Substitutions in a nanobody against a DUF2007 domain-containing protein

The target was a DUF2007 domain-containing protein from Membranihabitans.

Target sequence: MKLVHTTQDRITANIIKAELENNNIETVIMDKKDSAINSFGFLEIYVTDPEFELAKKVVHETLEEHAEE

Starting nanobody, numbered sequentially along the chain like the target: QVQLVESGGGLVQAGGSLKVSCAASGRTSIIAVTAWFRQAPGKEREFVSGISRGGSTYYADSVKGRFTISRDNTKNTVSLQMDSLKPEDTAVYYCAAISSSLIPAEDAEYYYYWGQGTQVTVSS

Predicted complex (target, then binder):
Amino acid sequence: MKLVHTTQDRITANIIKAELENNNIETVIMDKKDSAINSFGFLEIYVTDPEFELAKKVVHETLEEHAEE
Amino acid sequence: QVQLVESGGGLVQAGGSLKVSCAASGRTSIIAVTAWFRQAPGKEREFVSGISRGGSTYYADSVKGRFTISRDNTKNTVSLQMDSLKPEDTAVYYCAAISSSLIPAEDAEYYYYWGQGTQVTVSS
């Protein structure tokens, strides 16, 4: 599996996951935490290798439509 | 849409300097990292330098100390100042961008937005 996007915003991660699944791309979100000193996590979004190029397109089009940064 | 346009390439003598620039337009607020890659004939595209939205800078070992990446927030422009140029720096220089700063900055396959490239030629 390949990492296609990271974010600290769970709402953004869930929107991206929904759009990837609407495109029939199997998606895994992993909640990552740093060491005990830094317990804030970030979310990693993974797709399978064959779907990576399409997934990049879906992710970026989603962000262009839903950007709140 | 996000669009990237490079400028500033040209011919320069070895030891000289050149500045290349990358202008971003469209929904640029989603850009987290802007980077320069280069590709010489018959070679694979290689990472040169990158800059994050937070201001962190990254350099390939081969250009460290000679190249300086910077961002002009008033023009949505990322620039690469190239000093002490060598013939081996001859390549097409590409601007690239991605929406995430935690993806490996040196790996071209993770970048989504790409410019058309600008030719830099360093004569001996």

All structures and changes in binding described here came from prediction, not measurement.

The first mutant carried S100K in the nanobody's CDR3 and was expected to be a much weaker binder than the starting design. S100 had hydrogen-bonded to the target's T6, including its backbone, whereas the mutant could not be placed reliably on the target. A long, charged lysine probably could not replace a small hydroxyl held so close to a strand.

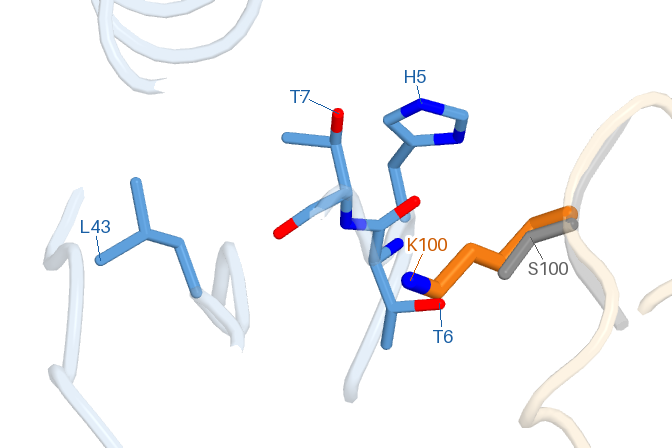
S100K laid onto the earlier pose near target H5, T6 and T7, with the old side chain gray, the new one orange and target residues blue. These views use one predicted model apiece and draw its polar contacts as dashes; the description keeps to bonds found in a majority of the models.

Combining S100K with S99G and Y111A, also in CDR3, again gave a much weaker predicted binder with no dependable pose. Glycine removed the hydroxyl that S99 had offered to the target's H5 and H60, while Y111 had only grazed target K56. Since S100K alone had been so costly, little could be learned about the other two substitutions.

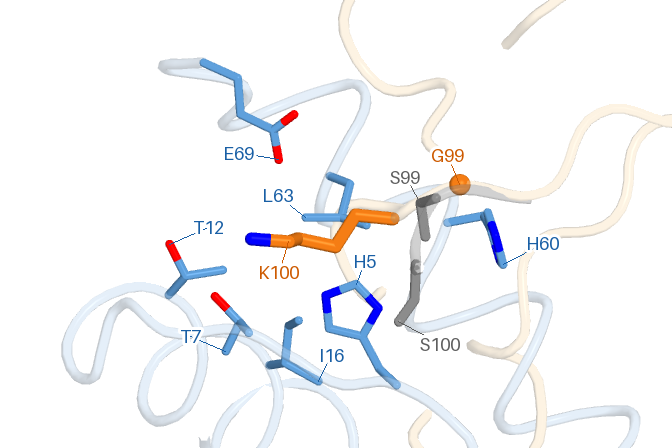
S100K and S99G laid onto the earlier pose near target H5, T7, H60 and L63.

With I30G in CDR1 and A105L in CDR3, the nanobody was expected to bind far more weakly, and its position became uncertain. I30 had rested against the target's L63, whereas A105 had no lasting contact. Losing that hydrophobic pairing was a plausible cause, although the substitutions were not tested separately.

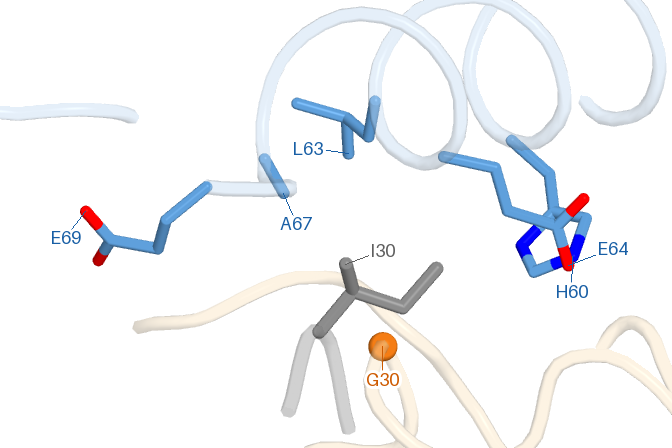
I30G with target H60, L63 and E64.

The mutant with S29A in CDR1 and S99L and L102I in CDR3 was expected to be a weaker binder. S29 had only brushed the target's A67 and E69, but S99 had bonded to its H5 and H60, and L102 had lain against its T6 and F42. No reliable pose emerged, perhaps because leucine was too bulky for the space by the histidines.

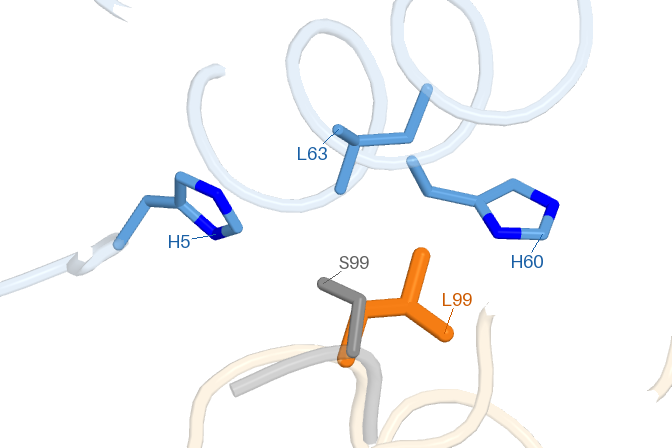
S99L with target H5, H60 and L63.

Y58V in CDR2, together with I98D and S101Y in CDR3, gave what was expected to be a stronger binder, and it became the best design so far. I98 had hardly reached the target's H60, but D98 hydrogen-bonded to it and formed a salt bridge with target K56. Y101 lay against target F42, where serine had made no steady contact, and position 58 stayed out of the interface. Several contacts shifted elsewhere, including the loss of I103's packing on target L3. The new charge pair and aromatic contact both offered reasonable explanations for the gain.

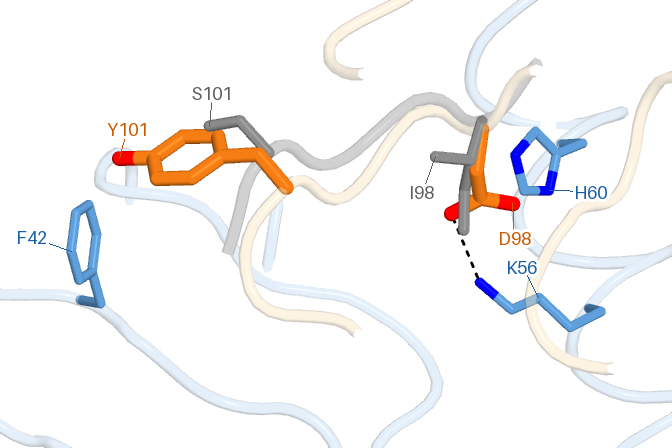
I98D and S101Y with target F42, K56 and H60.

A much weaker binder was predicted when I30L and the CDR3 substitution Y110W were added to this design. I30 had packed against the target's L63, and Y110 had met its F52 while forming a backbone hydrogen bond with its K56. Both replacements preserved the general chemistry, so altered shape or bulk may have explained the lack of a convincing pose.

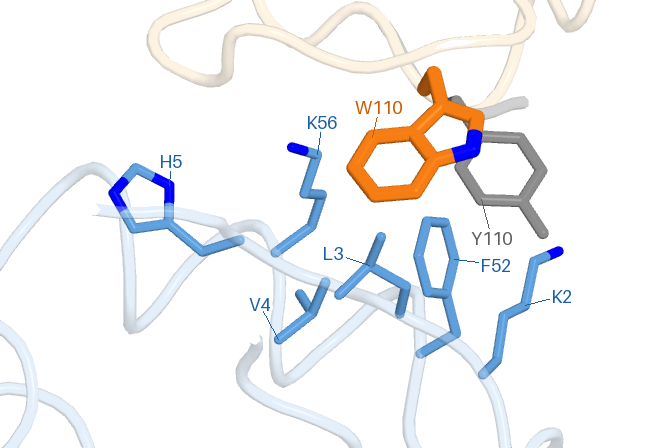
Y110W with target K2, L3, F52 and K56.

The mutant carrying R27Y in CDR1 and D98K and Y112E in CDR3 was also expected to be a far weaker binder, with no trustworthy placement. R27 had bonded to the backbone of the target's E64, and Y112 had spread across its K56, K57 and H60. Glutamate offered no comparable flat surface, while D98K put a positive charge where an acid had paired with target K56. Any of these could have contributed.

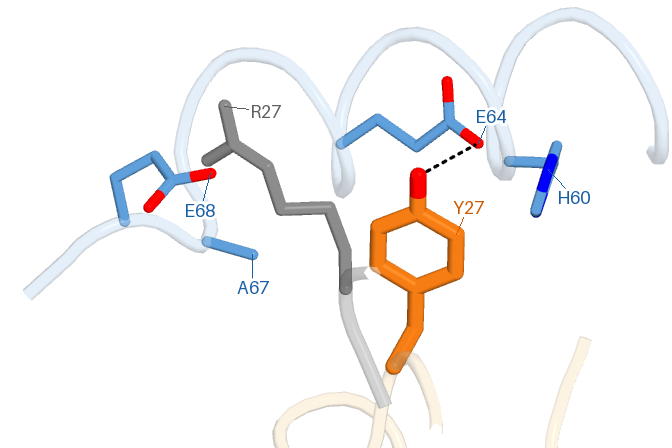
R27Y with target H60, E64, A67 and E68.

A32E in CDR1 and S99A in CDR3 were together expected to make a stronger binder, and both were kept. Position 32 had no steady target contact before or after. A99 gave up serine's side-chain hydrogen bonds to the target's H5 and H60 but kept the backbone bond and packing with H60, and Y101 gained contact with target Q8. The hydroxyl was thus dispensable, and small size may have mattered more, although the gain could not be assigned to either substitution.

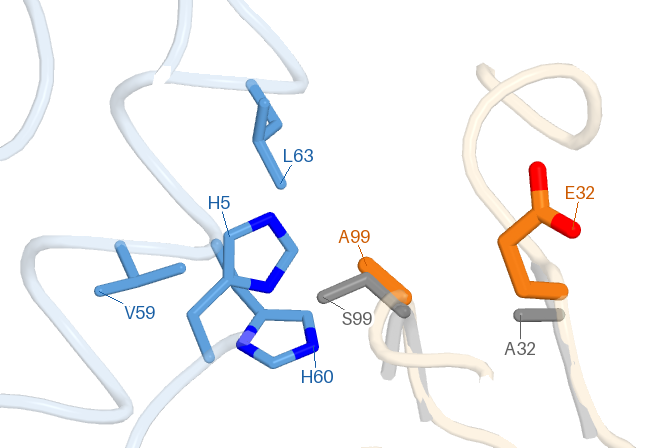
S99A and A32E with target H5, V59, H60 and L63.

S56I in the nanobody's CDR2 was expected to leave binding about the same and was not retained. Neither serine nor isoleucine engaged the target. The contact between Y101 and target Q8 disappeared with little apparent consequence.

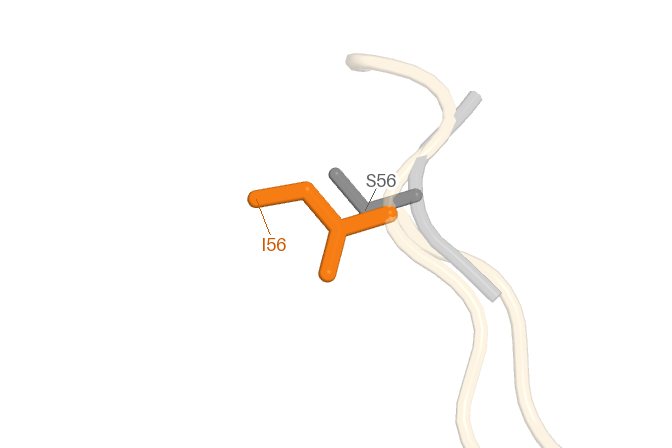
S56I, with no target residue close enough to be drawn.

Pairing Y110F with Y112S produced a much weaker predicted binder that lacked a settled pose. In the best design so far, Y110 lay against the target's K2, L3 and F52, and Y112 covered its K56, K57 and H60. Phenylalanine removed only a hydroxyl, whereas serine removed a whole ring. The loss at 112 was therefore the more obvious suspect, though it was not isolated.

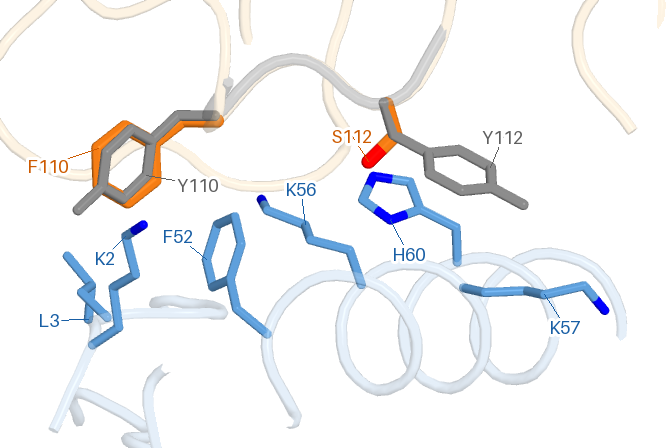
Y110F and Y112S laid onto the earlier pose near target L3, F52, K56, K57 and H60.

The single substitution A105D was expected to yield a stronger binder and was carried forward. Neither residue made steady contact with the target, but nearby parts of CDR3 rearranged. S100 gained hydrogen bonds to the backbone of target V4 and T6, and Y101 gained one to the backbone of target L3. Meanwhile D98 lost its salt bridge, A99 its packing on target H60, and Y101 its contact with target Q8. Aspartate may have favored a loop shape better matched to the target's strand, but the contacts did not show how.

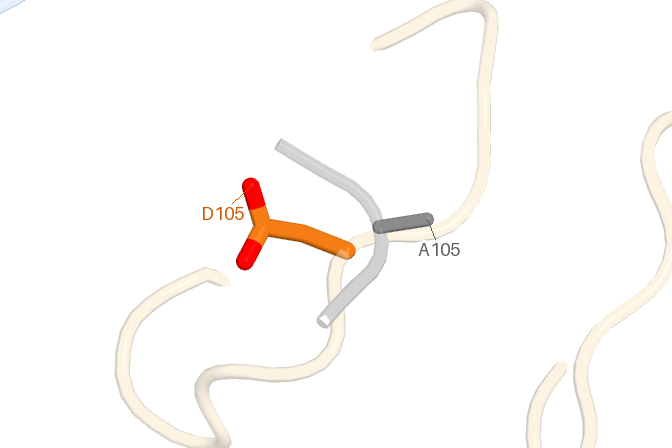
A105D, with no target residue close enough to be drawn.

With Y101L, E109R and Y112K in CDR3, the nanobody was expected to be a much weaker binder and could not be positioned with confidence. Y101 had packed against the target's L3 and V4, and E109 had formed a salt bridge with its K2. The mutant lost two aromatic rings and brought positive charges toward the target's K2, K56 and K57. Repulsion probably added to the loss of packing, even though E109 had itself sat close to the like-charged target E53.

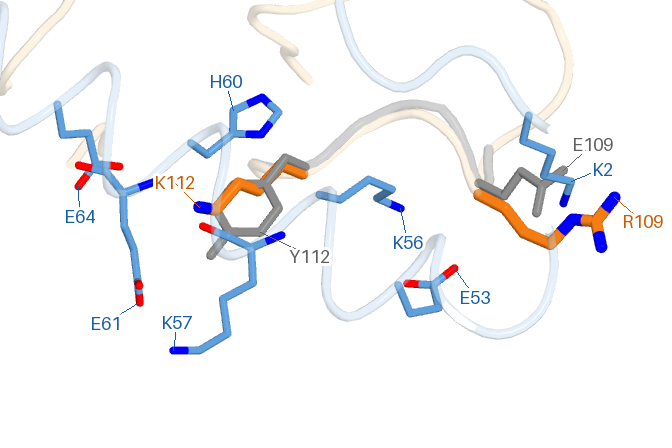
Y112K and E109R laid onto the earlier pose near target K2, E53, K56, K57 and H60.

S100H with Y113Q, both in CDR3, likewise gave a far weaker predicted binder of uncertain orientation. S100 had fitted against the target's V4, H5 and T6, where a histidine ring may have been too large. Y113 had packed on target H60 and E64 and hydrogen-bonded to E64. Glutamine could still donate a hydrogen bond but lacked the ring's broad face.

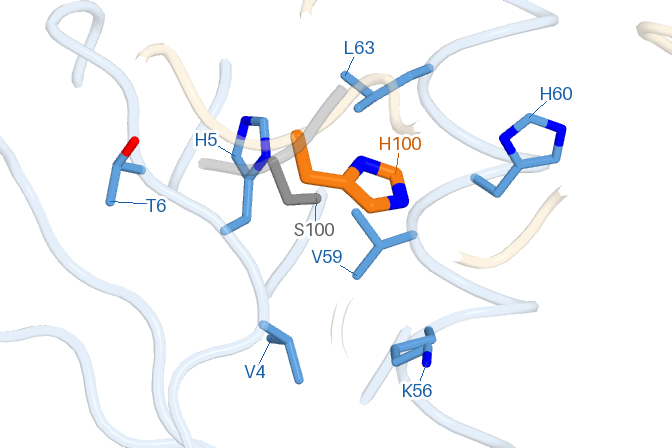
S100H with target V4, H5 and T6.

The combination of S29Y, Y110T and Y111S was expected to bind much more weakly, and no clear pose was found. S29 and Y111 had made only glancing contact with the target's A67 and K56, respectively, while Y110 had packed on its F52. These modest contacts did not readily explain so large a loss.

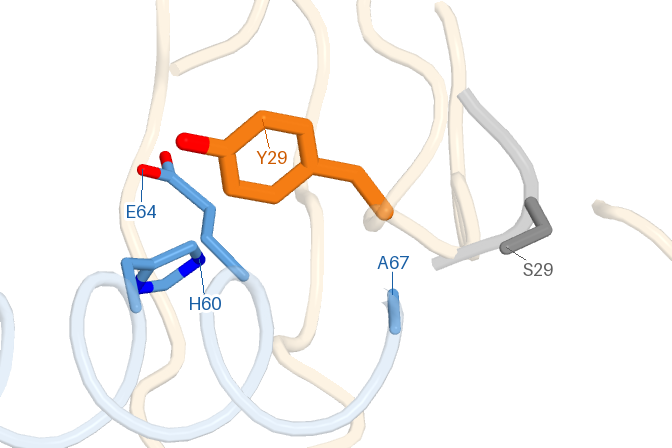
S29Y laid onto the earlier pose near target H60, E64 and A67.

Y113R alone was enough to make a much weaker predicted binder with no credible placement. Arginine might in principle have paired with the target's E64, but tyrosine had both bonded to that acid and packed against it and target H60. A complementary charge was apparently a poor substitute for the ring and its hydroxyl.

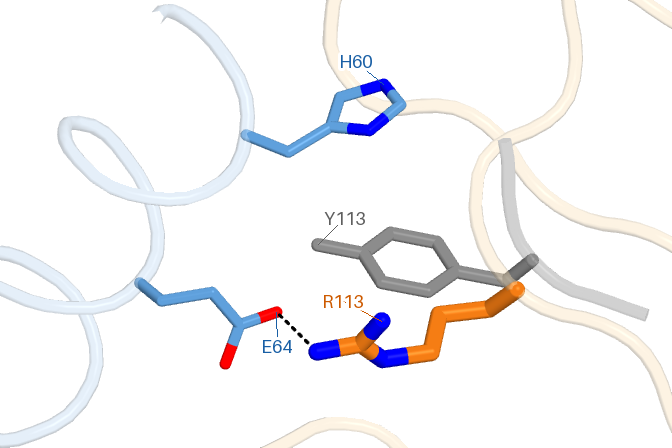
Y113R with target H60 and E64.

Reverting position 32 with E32A while introducing D98F was expected to give a far weaker binder, again without a reliable pose. E32 had no steady target contact, but D98 had hydrogen-bonded to the target's H60. Phenylalanine could not make that bond and was probably ill suited to this polar spot, although an indirect effect of E32A remained possible.

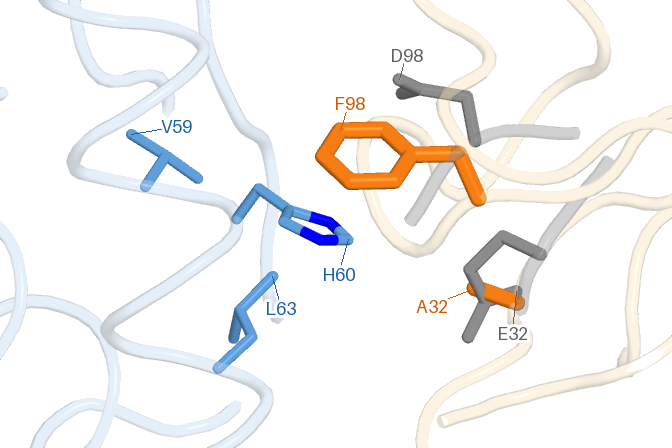
D98F and E32A with target V59, H60 and L63.

For A108P in CDR3, predicted binding was essentially unchanged, and the substitution was not kept. Neither residue held a contact with the target, and the loop appeared to tolerate proline's restricted backbone here.

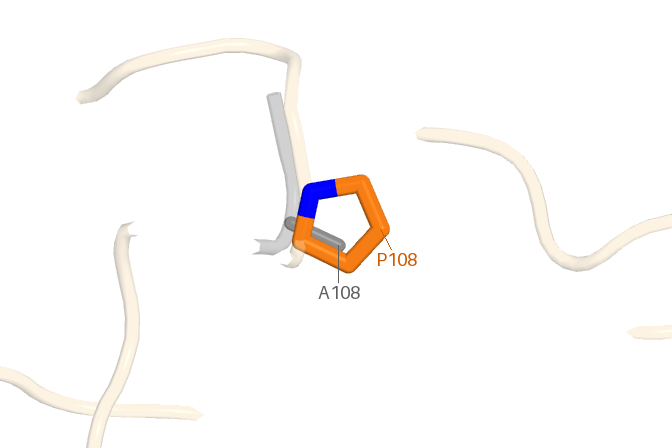
A108P, with no target residue close enough to be drawn.

The mutant with S100G, Y110R and Y112N was expected to be a much weaker binder, and its pose was unresolved. It lacked the serine hydroxyl beside the target's V4 and H5, the ring against its F52, and the ring across its K56, K57 and H60. Arginine also added positive charge near the target's lysines, leaving several possible causes.

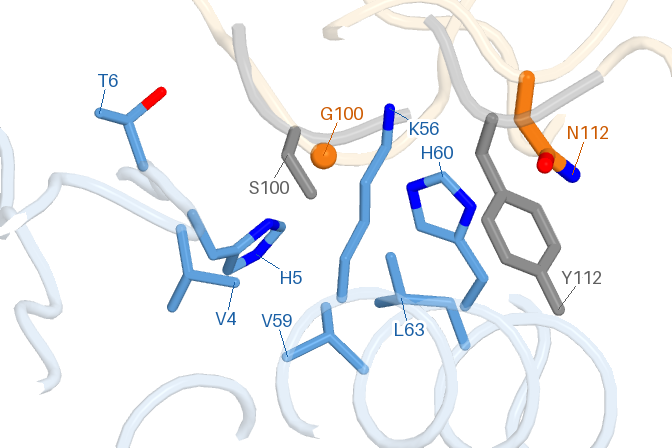
S100G and Y112N with target V4, H5, K56 and H60.

L102G with Y110Q was expected to be a stronger binder and replaced the best design so far. Glycine gave up leucine's packing on the target's T6 and F42. Q110 traded tyrosine's contact with target F52 for a hydrogen bond to the backbone of target L3, and its own backbone bonded to target K56. D98 regained its salt bridge, A99 packed on target H60 again, and R27 bonded to the backbone of target A67. In exchange, R27 lost a salt bridge with target E68, and S100 lost some contact with target V4 and H5. Glutamine's amide may have suited the exposed backbone while glycine let the loop settle, but their effects were not separated.

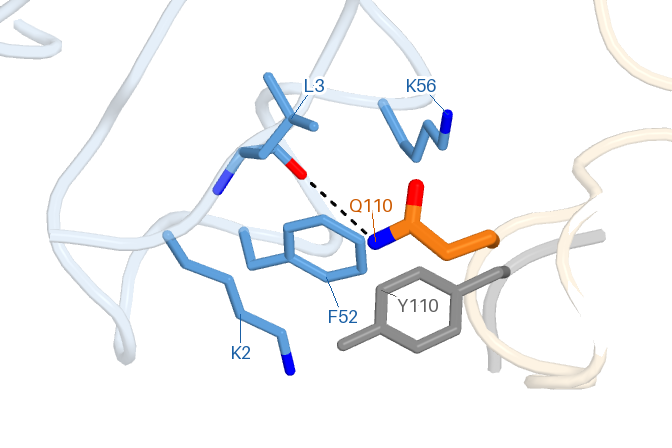
Y110Q with target K2, L3, F52 and K56.

That mutant was the best design overall. It carried A32E, Y58V, I98D, S99A, S101Y, L102G, A105D and Y110Q, had a confidently predicted interface, and was expected to be a much stronger binder than the starting nanobody.

Final sequence: QVQLVESGGGLVQAGGSLKVSCAASGRTSIIEVTAWFRQAPGKEREFVSGISRGGSTVYADSVKGRFTISRDNTKNTVSLQMDSLKPEDTAVYYCAADASYGIPDEDAEQYYYWGQGTQVTVSS

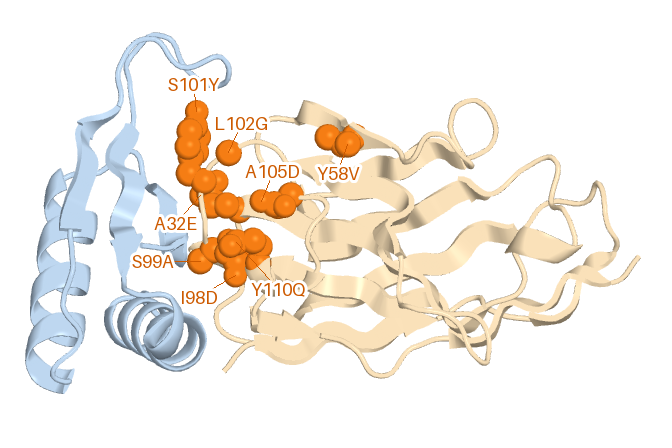
The whole final complex, with the target pale blue, the nanobody pale orange and side chains that differ from the start as orange spheres.

The predictions favored a CDR3 that engaged both the target's first strand and its helix from F52 to E64. Along the helix, they favored an acid at nanobody position 98 for target K56 and H60, a small residue at 99, and tyrosines at 112 and 113 across target K56, K57, H60 and E64. Along the strand, they favored serine at 100 for target H5 and T6, tyrosine at 101 near target T6, Q8 and F42, glutamate at 109 for target K2, and glutamine at 110, alongside glycine at 102, for the backbone of target L3. Aspartate at 105 helped without a steady contact of its own. In CDR1, I30 covered target L63 and R27 held the target's C-terminal end.

The predictions argued most directly against lysine at 100 and arginine at 113. Mutants with several substitutions also suggested avoiding bulky residues at 98 through 100, positive charges facing the target's lysines, and the loss of I30 or the ring at 112.